The target is a putative restriction endonuclease domain-containing protein from Chondromyces apiculatus: METVKHVQQMKLLLDLIEWAFRDRDDVFASGNITIDFSPKQLRRQDFRSPDVFVVLGAAQRPRNSWVVWQEGGKFPDVIVELLSSSTREKDLGPKKDIYQDVFKTPEYYAFDPETEELFGFELVEGRYRKRTPDASGRLWSKALGHHFGIEQGLLRLYTREGLPVPTGMERGLRAEAAERQLTQLGLAVPATG

The starting design is a 91-residue minibinder: GLEERVERLIELNEQMDKVEDQILDVMEETGDVEKAKELMDELESLFLQAKEIYETTPNLPLESKQLYIKQKNGYALMKLLYRKFLEKKNQ

Computed backbone of the complex, before any changes:
Amino acid sequence: METVKHVQQMKLLLDLIEWAFRDRDDVFASGNITIDFSPKQLRRQDFRSPDVFVVLGAAQRPRNSWVVWQEGGKFPDVIVELLSSSTREKDLGPKKDIYQDVFKTPEYYAFDPETEELFGFELVEGRYRKRTPDASGRLWSKALGHHFGIEQGLLRLYTREGLPVPTGMERGLRAEAAERQLTQLGLAVPATG
Amino acid sequence: GLEERVERLIELNEQMDKVEDQILDVMEETGDVEKAKELMDELESLFLQAKEIYETTPNLPLESKQLYIKQKNGYALMKLLYRKFLEKKNQ
């Protein structure tokens, strides 16, 4: 069962990814949709719906599921799972095995919103190897060209230069502050959409 | 020819589907390690035949390519499930 914090974290990541890649039309990011990869996947109770995933080189268009054989055999390049006490064992065990052996996803991240633990795994010669965070506790994502990191208990993205990718709230606040400054200077305020 | 190779891929898919069902049944119902291995060896042989056709046949129709992608992913899943089955038996 998803908690409020779990849903908030998932929505945050999707918002940050959307903003980070706003100038591209070949990055697909989604959450909580199934990845359909084989006919027999339904006979097992294996989890097939990552909390967040990204496919590079795929059009950003609506999909009800990611159907691998209709997408040229492509699997996600990045998967992020949000851990909970009820899912932790599966996310770090059986699901990780599926991402490693079947999807062959280059980068797998797991984040526990309650404990604030962040795990990163990189696929090397068919096996996941646990990544070591940098001095700031961040994990570089080669696929995304951004760092994953924790700020105030939330998993976020940072640019290569280490600057936070702004949230929708932060973007709105910056716009309001800029508009106030323009008004104080007697300049025209740009039209908002 | 091309038509013959396309028909063979369809036949291999049907054979693989049946063998996959048998593997799942054995692992879930009897736990017979020797039978599961025998079936996995058969599945591998069928997959390698499908892979050879896919890799050596130019101009395969889209539907045939999609069929092979399903077979390849299905085989990868079966190998993972078989490995987990063996791990459980050794616990």

The site has a basic patch (target Lys40, Arg43 and Arg44), a nonpolar surface (Phe37, Trp69, Phe75, Ile98 and Val102) and an acidic pair (Asp97 and Asp101). Binder helix 1 presents carboxylates to the basic patch, while helix 3 covers the other two regions. All structures and binding effects here are model predictions, so experiments might show something different. Each variant is built from and compared with the baseline, the best design up to that point.

The first variant is Glu20Asp + Leu77Ile + Arg83His. Binder Glu20, on helix 1, lies against target Lys40. On helix 3, Leu77 touches target Phe37 and Arg83 forms a salt bridge with target Asp101. Predicted affinity decreases. Asp20 keeps its partner and Ile77 adds target Leu42 and Val102, but His83 makes no lasting contact. The lost salt bridge is a plausible cause, though it is not isolated.

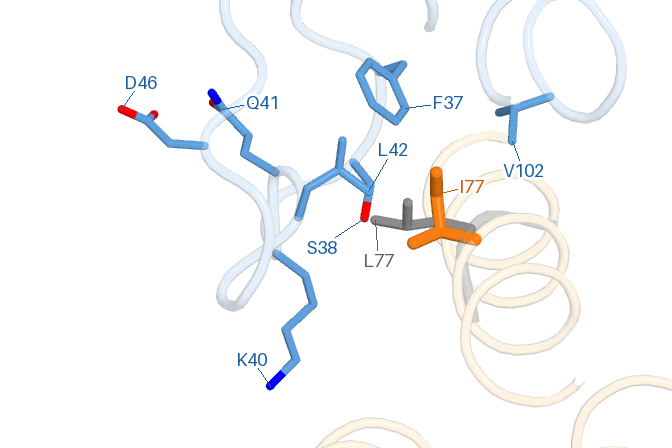
Leu77Ile near target Phe37, Leu42 and Val102, with the old side chain gray, the new one orange and target residues blue. These views use one predicted model apiece and draw its polar contacts as dashes; some don't hold up in repeat predictions, and the text doesn't count them.

Glu20Asp + Leu80Tyr + Arg83Gln again alters the binder's contacts with target Lys40 and Asp101, and replaces a helix 3 leucine resting on target Asp97 and Ile98. Predicted binding is much weaker. The variant cannot be placed reliably, so its contacts are unknown. Shortening Glu20 and removing the charge of Arg83 may both contribute.

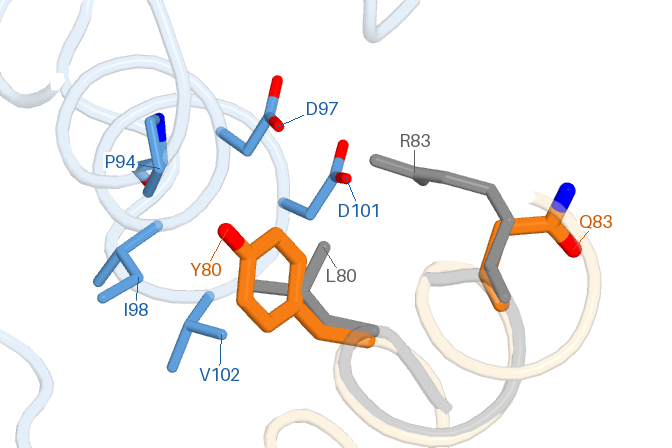
Leu80Tyr and Arg83Gln, overlaid on the earlier design's pose, near target Asp97, Ile98 and Asp101.

Leu77Phe alone puts an aromatic ring in place of the leucine touching target Phe37. It is computed to be strongly unfavorable, and no dependable binding geometry emerges. The larger, stiffer side chain may be hard to accommodate in the starting interface.

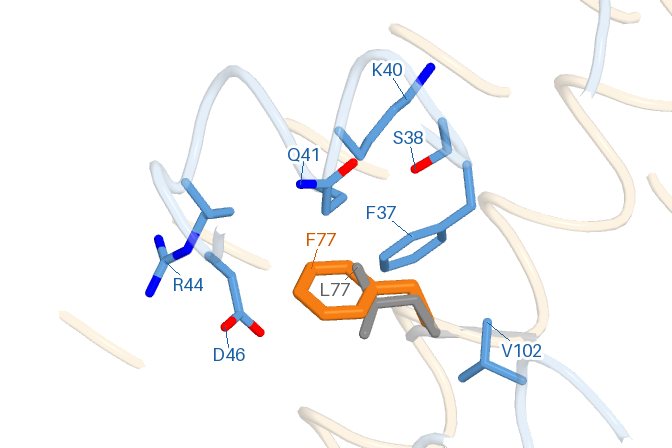
Leu77Phe beside target Phe37, Lys40 and Val102.

Lys70Trp + Ala76Tyr + Lys84Val changes helix 3 residues that respectively touch target Trp69, touch target Val102 and pair with target Asp97. Predicted affinity is far lower, and the binder's position is uncertain. Valine cannot keep the salt bridge, and the two large rings could crowd the interface.

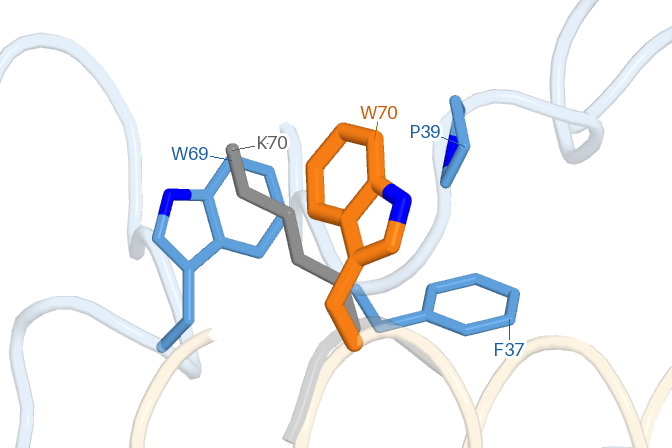
Lys70Trp with target Phe37, Pro39 and Trp69.

Glu20Ala trims the helix 1 glutamate lying against target Lys40 to a methyl group. This is predicted to be very harmful, leaving no trustworthy complex to inspect. Although Glu20 forms no salt bridge, its packing and its negative charge near the basic patch probably help seat the helix.

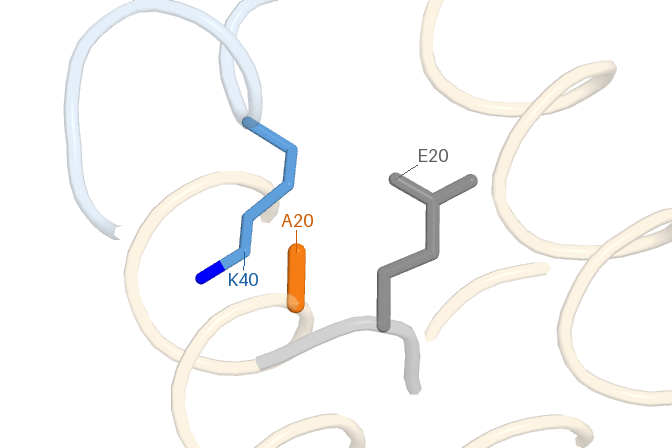
Glu20Ala next to target Lys40.

Asn73Thr, still on the starting design, replaces a helix 3 residue that hydrogen bonds to the backbone of target Phe37 and lies against target Phe37 and Phe75. Predicted affinity increases greatly, and this variant becomes the baseline. Thr73 loses the hydrogen bond but keeps both aromatic neighbors. Binder Leu24 and Leu77 now reach target Lys40, and binder Ile69 reaches target Gly72. A compact, less polar side chain may suit the rings better and let both helices settle closer.

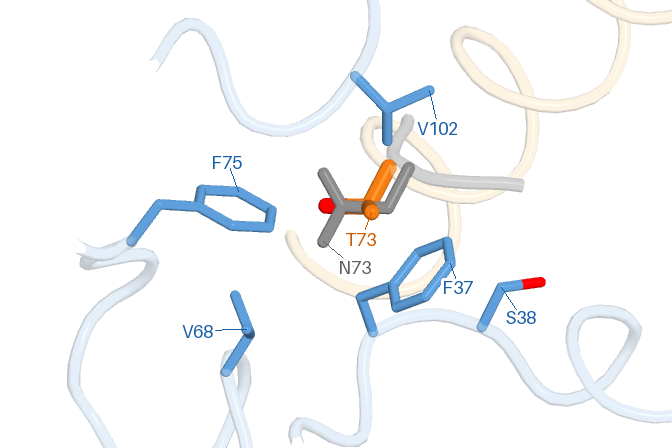
Asn73Thr among target Phe37, Phe75 and Val102.

Lys72Ala + Ala76Arg + Leu77Phe alters helix 3, where Lys72 has no stable target partner, Ala76 touches target Val102, and Leu77 touches target Phe37, Lys40 and Val102. Predicted binding is stronger, and all three changes join Thr73 in the baseline. Ala72 stays out of contact. Arg76 hydrogen bonds to the backbone of target Val102 and lies along target Val102 and Lys104, despite the lysine's like charge. Phe77 keeps the leucine's partners and adds target Gln41, while a backbone hydrogen bond between binder Asp17 and target Lys40 disappears. Leu77Phe fared poorly alone, so Thr73 or the accompanying changes probably help accommodate the ring. The gain cannot be assigned to any one change.

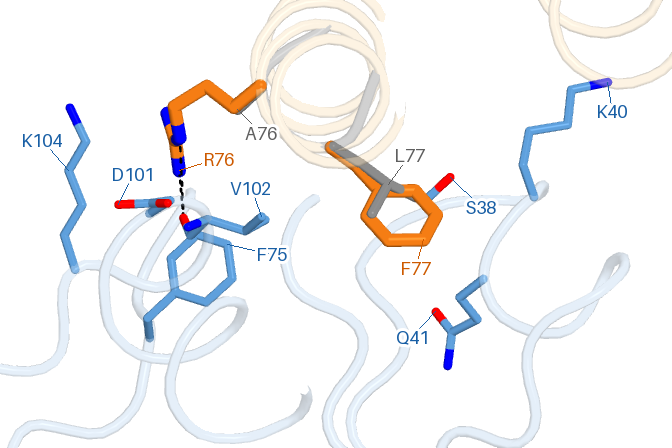
Leu77Phe and Ala76Arg with target Lys40, Gln41, Val102 and Lys104.

Glu28Phe + Phe77Asp + Lys84Asn removes the helix 1 salt bridge to target Arg44, the ring against target Phe37 and Val102, and the helix 3 salt bridge to target Asp97. Predicted affinity decreases sharply, and no credible docking remains. Losing the charge pairs and placing a carboxylate on a nonpolar surface are both likely costs.

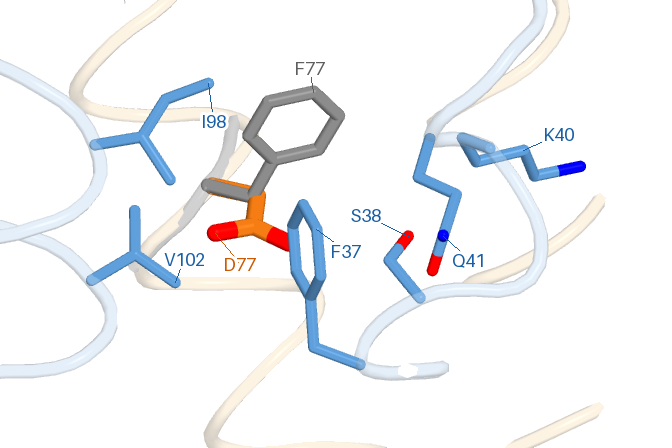
Phe77Asp, overlaid on the earlier design's pose, near target Phe37, Ile98 and Val102.

Phe77Tyr adds a hydroxyl to the ring touching target Phe37, Lys40, Gln41 and Val102. Predicted affinity is essentially unchanged, so Phe77 stays. Tyr77 hydrogen bonds to target Asp46 and reaches target Ser38, Arg44 and Ile98 while leaving Gln41. The backbone hydrogen bond between binder Asp17 and target Lys40 returns. The cost of stripping water from the hydroxyl may offset these additions.

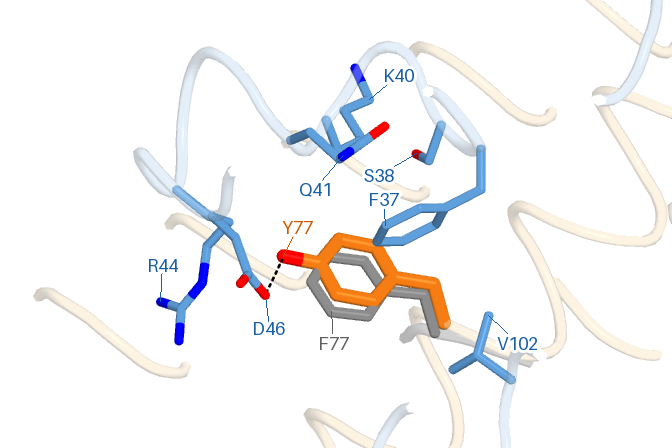
Phe77Tyr near target Phe37, Arg44 and Asp46.

In Leu24Tyr + Lys70Tyr + Arg76Ile, the original leucine on helix 1 touches target Lys40 and Arg43, the lysine touches target Pro39 and Trp69, and the arginine engages target Val102 and Lys104. The combination is computed to be highly unfavorable. Tyr24 gains a hydrogen bond to the backbone of target Lys40, and Tyr70 keeps the same partners. Ile76 retains only packing with target Val102, while binder Thr73 loses target Phe75 and binder Phe77 loses target Lys40. These losses suggest that helix 3 sits less well.

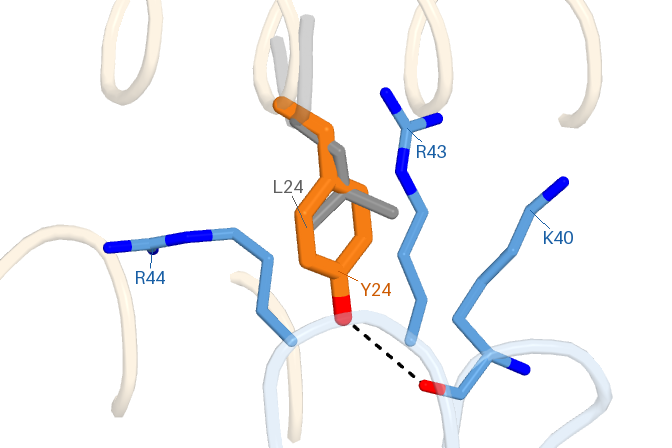
Leu24Tyr beside target Lys40, Arg43 and Arg44.

Thr56Ser changes a helix 2 residue with no persistent target contact. It is predicted to be harmless but brings no gain, and is not kept. Ser56 also stays clear of the target, which probably explains the result.

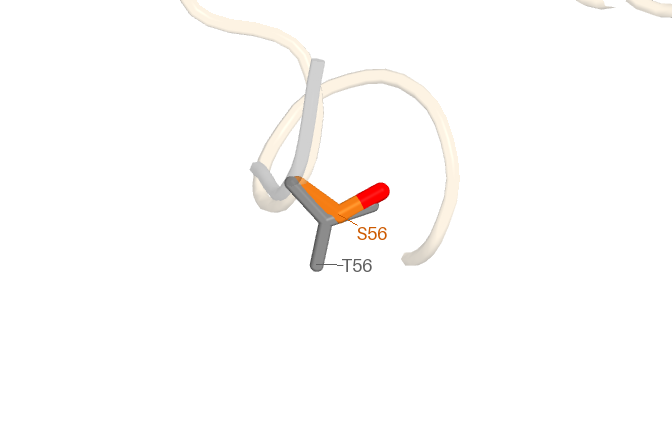
Thr56Ser, with no target residue close enough to draw.

Ile69His replaces the helix 3 side chain covering target Trp69, Gly72 and Gly73. Predicted affinity is lower. His69 touches the same residues, so the contacts alone do not explain this. A polar imidazole may match this surface less well than a branched hydrocarbon.

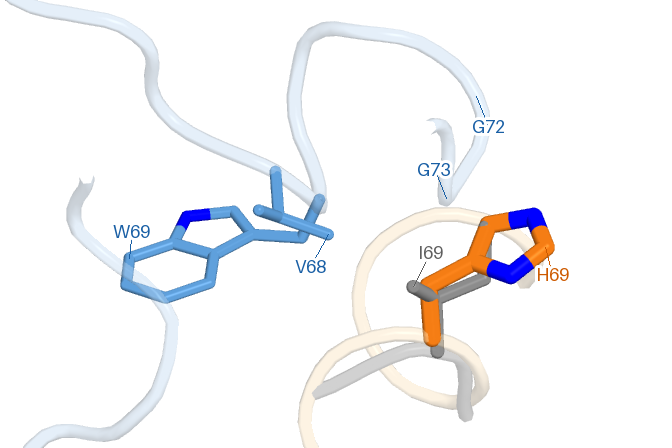
Ile69His against target Trp69, Gly72 and Gly73.

Leu80His introduces the same ring where leucine meets target Asp97, Ile98 and Asp101. Predicted binding is about as strong as before, and the baseline keeps Leu80. His80 adds a hydrogen bond to target Asp101 and contact with target Val102. Elsewhere, binder Phe77 gains target Ser38 and binder Ile69 loses target Gly73. The acidic surroundings may make a polar ring acceptable here.

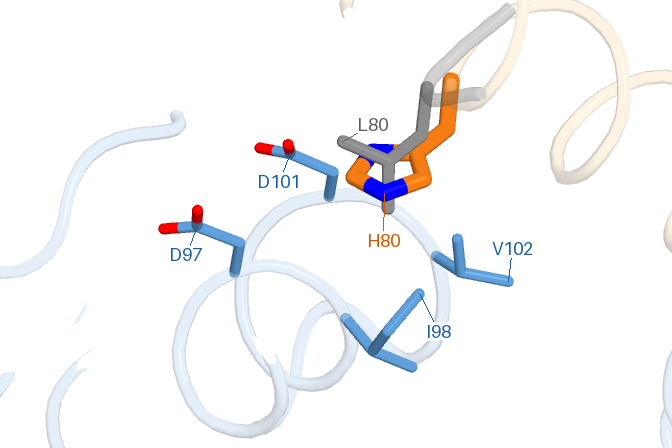
Leu80His with target Asp97, Ile98, Asp101 and Val102.

Glu28Tyr replaces the helix 1 glutamate that lies against target Arg44 and pairs with its charge. The change is computed to be neutral and is not carried forward. Tyr28 still touches that arginine and hydrogen bonds to target Gln45, though binder Leu80 loses target Asp101. The ring's interactions may compensate for the salt bridge.

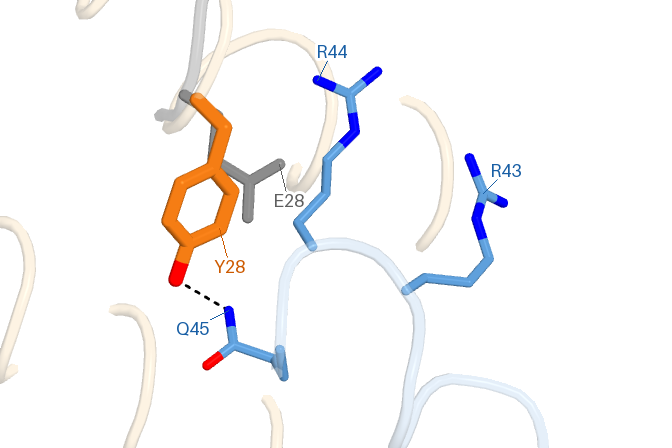
Glu28Tyr near target Arg43, Arg44 and Gln45.

Asp21Gln neutralizes the helix 1 residue that forms salt bridges with target Lys40 and Arg43. Predicted binding is weaker. Gln21 finds no lasting partner, binder Leu24 and Asp25 lose target Arg43, and binder Phe77 loses target Lys40. The aspartate appears to hold these flexible target side chains where other binder residues can reach them.

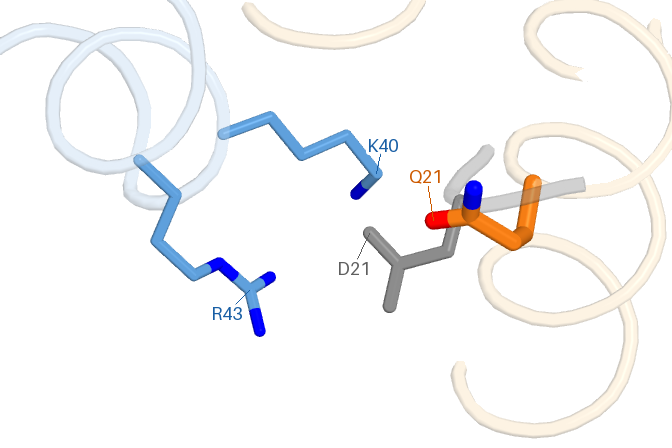
Asp21Gln with target Lys40 and Arg43.

Lys70Met + Thr73Asn + Leu80Tyr changes the lysine on target Pro39 and Trp69, the threonine on target Phe37 and Phe75, and the leucine on target Asp97, Ile98 and Asp101. Predicted affinity is much lower. Met70 keeps its partners and Tyr80 adds target Val102, but Asn73 touches only target Phe75. Reversing Asn73Thr probably contributes, and the bulk of Tyr80 may add to the cost.

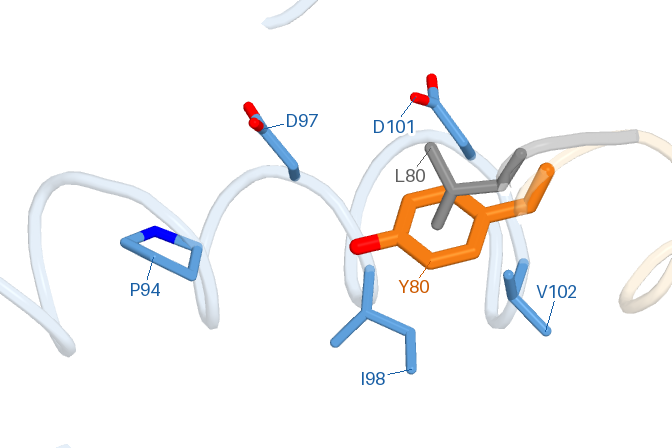
Leu80Tyr among target Asp97, Ile98, Asp101 and Val102.

Ser64Thr + Lys70Met + Thr73Asn combines the same changes at binder positions 70 and 73 with one at a helix 3 serine outside the interface. Predicted affinity decreases. Thr64 makes no stable contact, Met70 keeps its partners, and Asn73 recovers its hydrogen bond to the backbone of target Phe37. However, binder Leu24, Ile69 and Arg76 lose target Lys40, Gly72 and Lys104, respectively. The Leu24 and Ile69 contacts arrived with Asn73Thr, suggesting that threonine's fit matters more than asparagine's hydrogen bond.

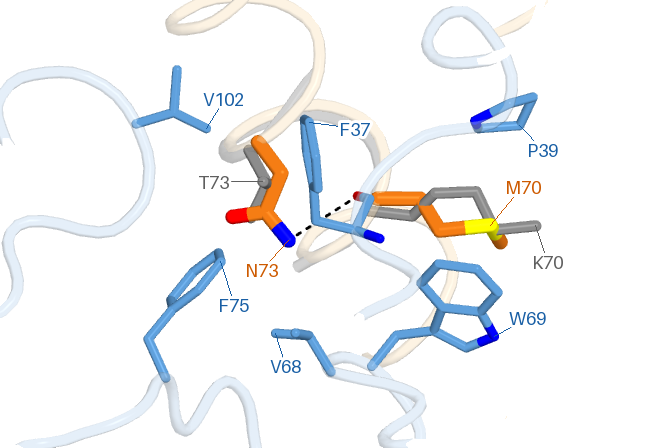
Thr73Asn and Lys70Met near target Phe37, Pro39, Trp69 and Phe75.

The best design overall carries Lys72Ala + Asn73Thr + Ala76Arg + Leu77Phe, with a confidently modelled interface and much higher predicted affinity than the start: GLEERVERLIELNEQMDKVEDQILDVMEETGDVEKAKELMDELESLFLQAKEIYETTPNLPLESKQLYIKQATGYRFMKLLYRKFLEKKNQ

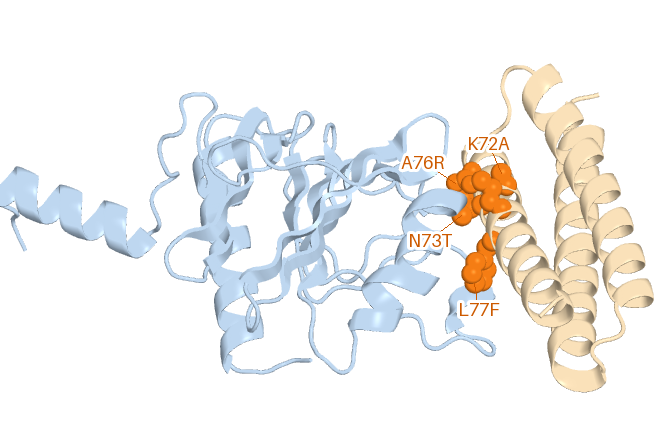
The whole final complex, with the target pale blue, the binder pale orange and side chains that differ from the start as orange spheres.

The predictions favor an acidic helix 1 facing the target's basic patch, with binder Asp17, Asp21 and Asp25 forming salt bridges and Leu24 packing alongside. Glu20 and Asp21 are worth keeping, since a neutral replacement at either is predicted to be harmful, whereas position 28 accepts tyrosine.

On binder helix 3, they favor nonpolar Ile69 against target Trp69 and, most clearly, compact Thr73 against target Phe37 and Phe75. In that setting, binder Arg76 and an aromatic residue at 77 work together with Ala72, and position 80 takes leucine or histidine. Binder Arg83 and Lys84 complement the target's acidic pair, although neither is tested alone. Changes to avoid include histidine at 69, a return to asparagine at 73 and Phe77 alone in the starting design. Combined variants also argue, less firmly, against large rings at 24 or 70, aspartate at 77 and tyrosine at 80.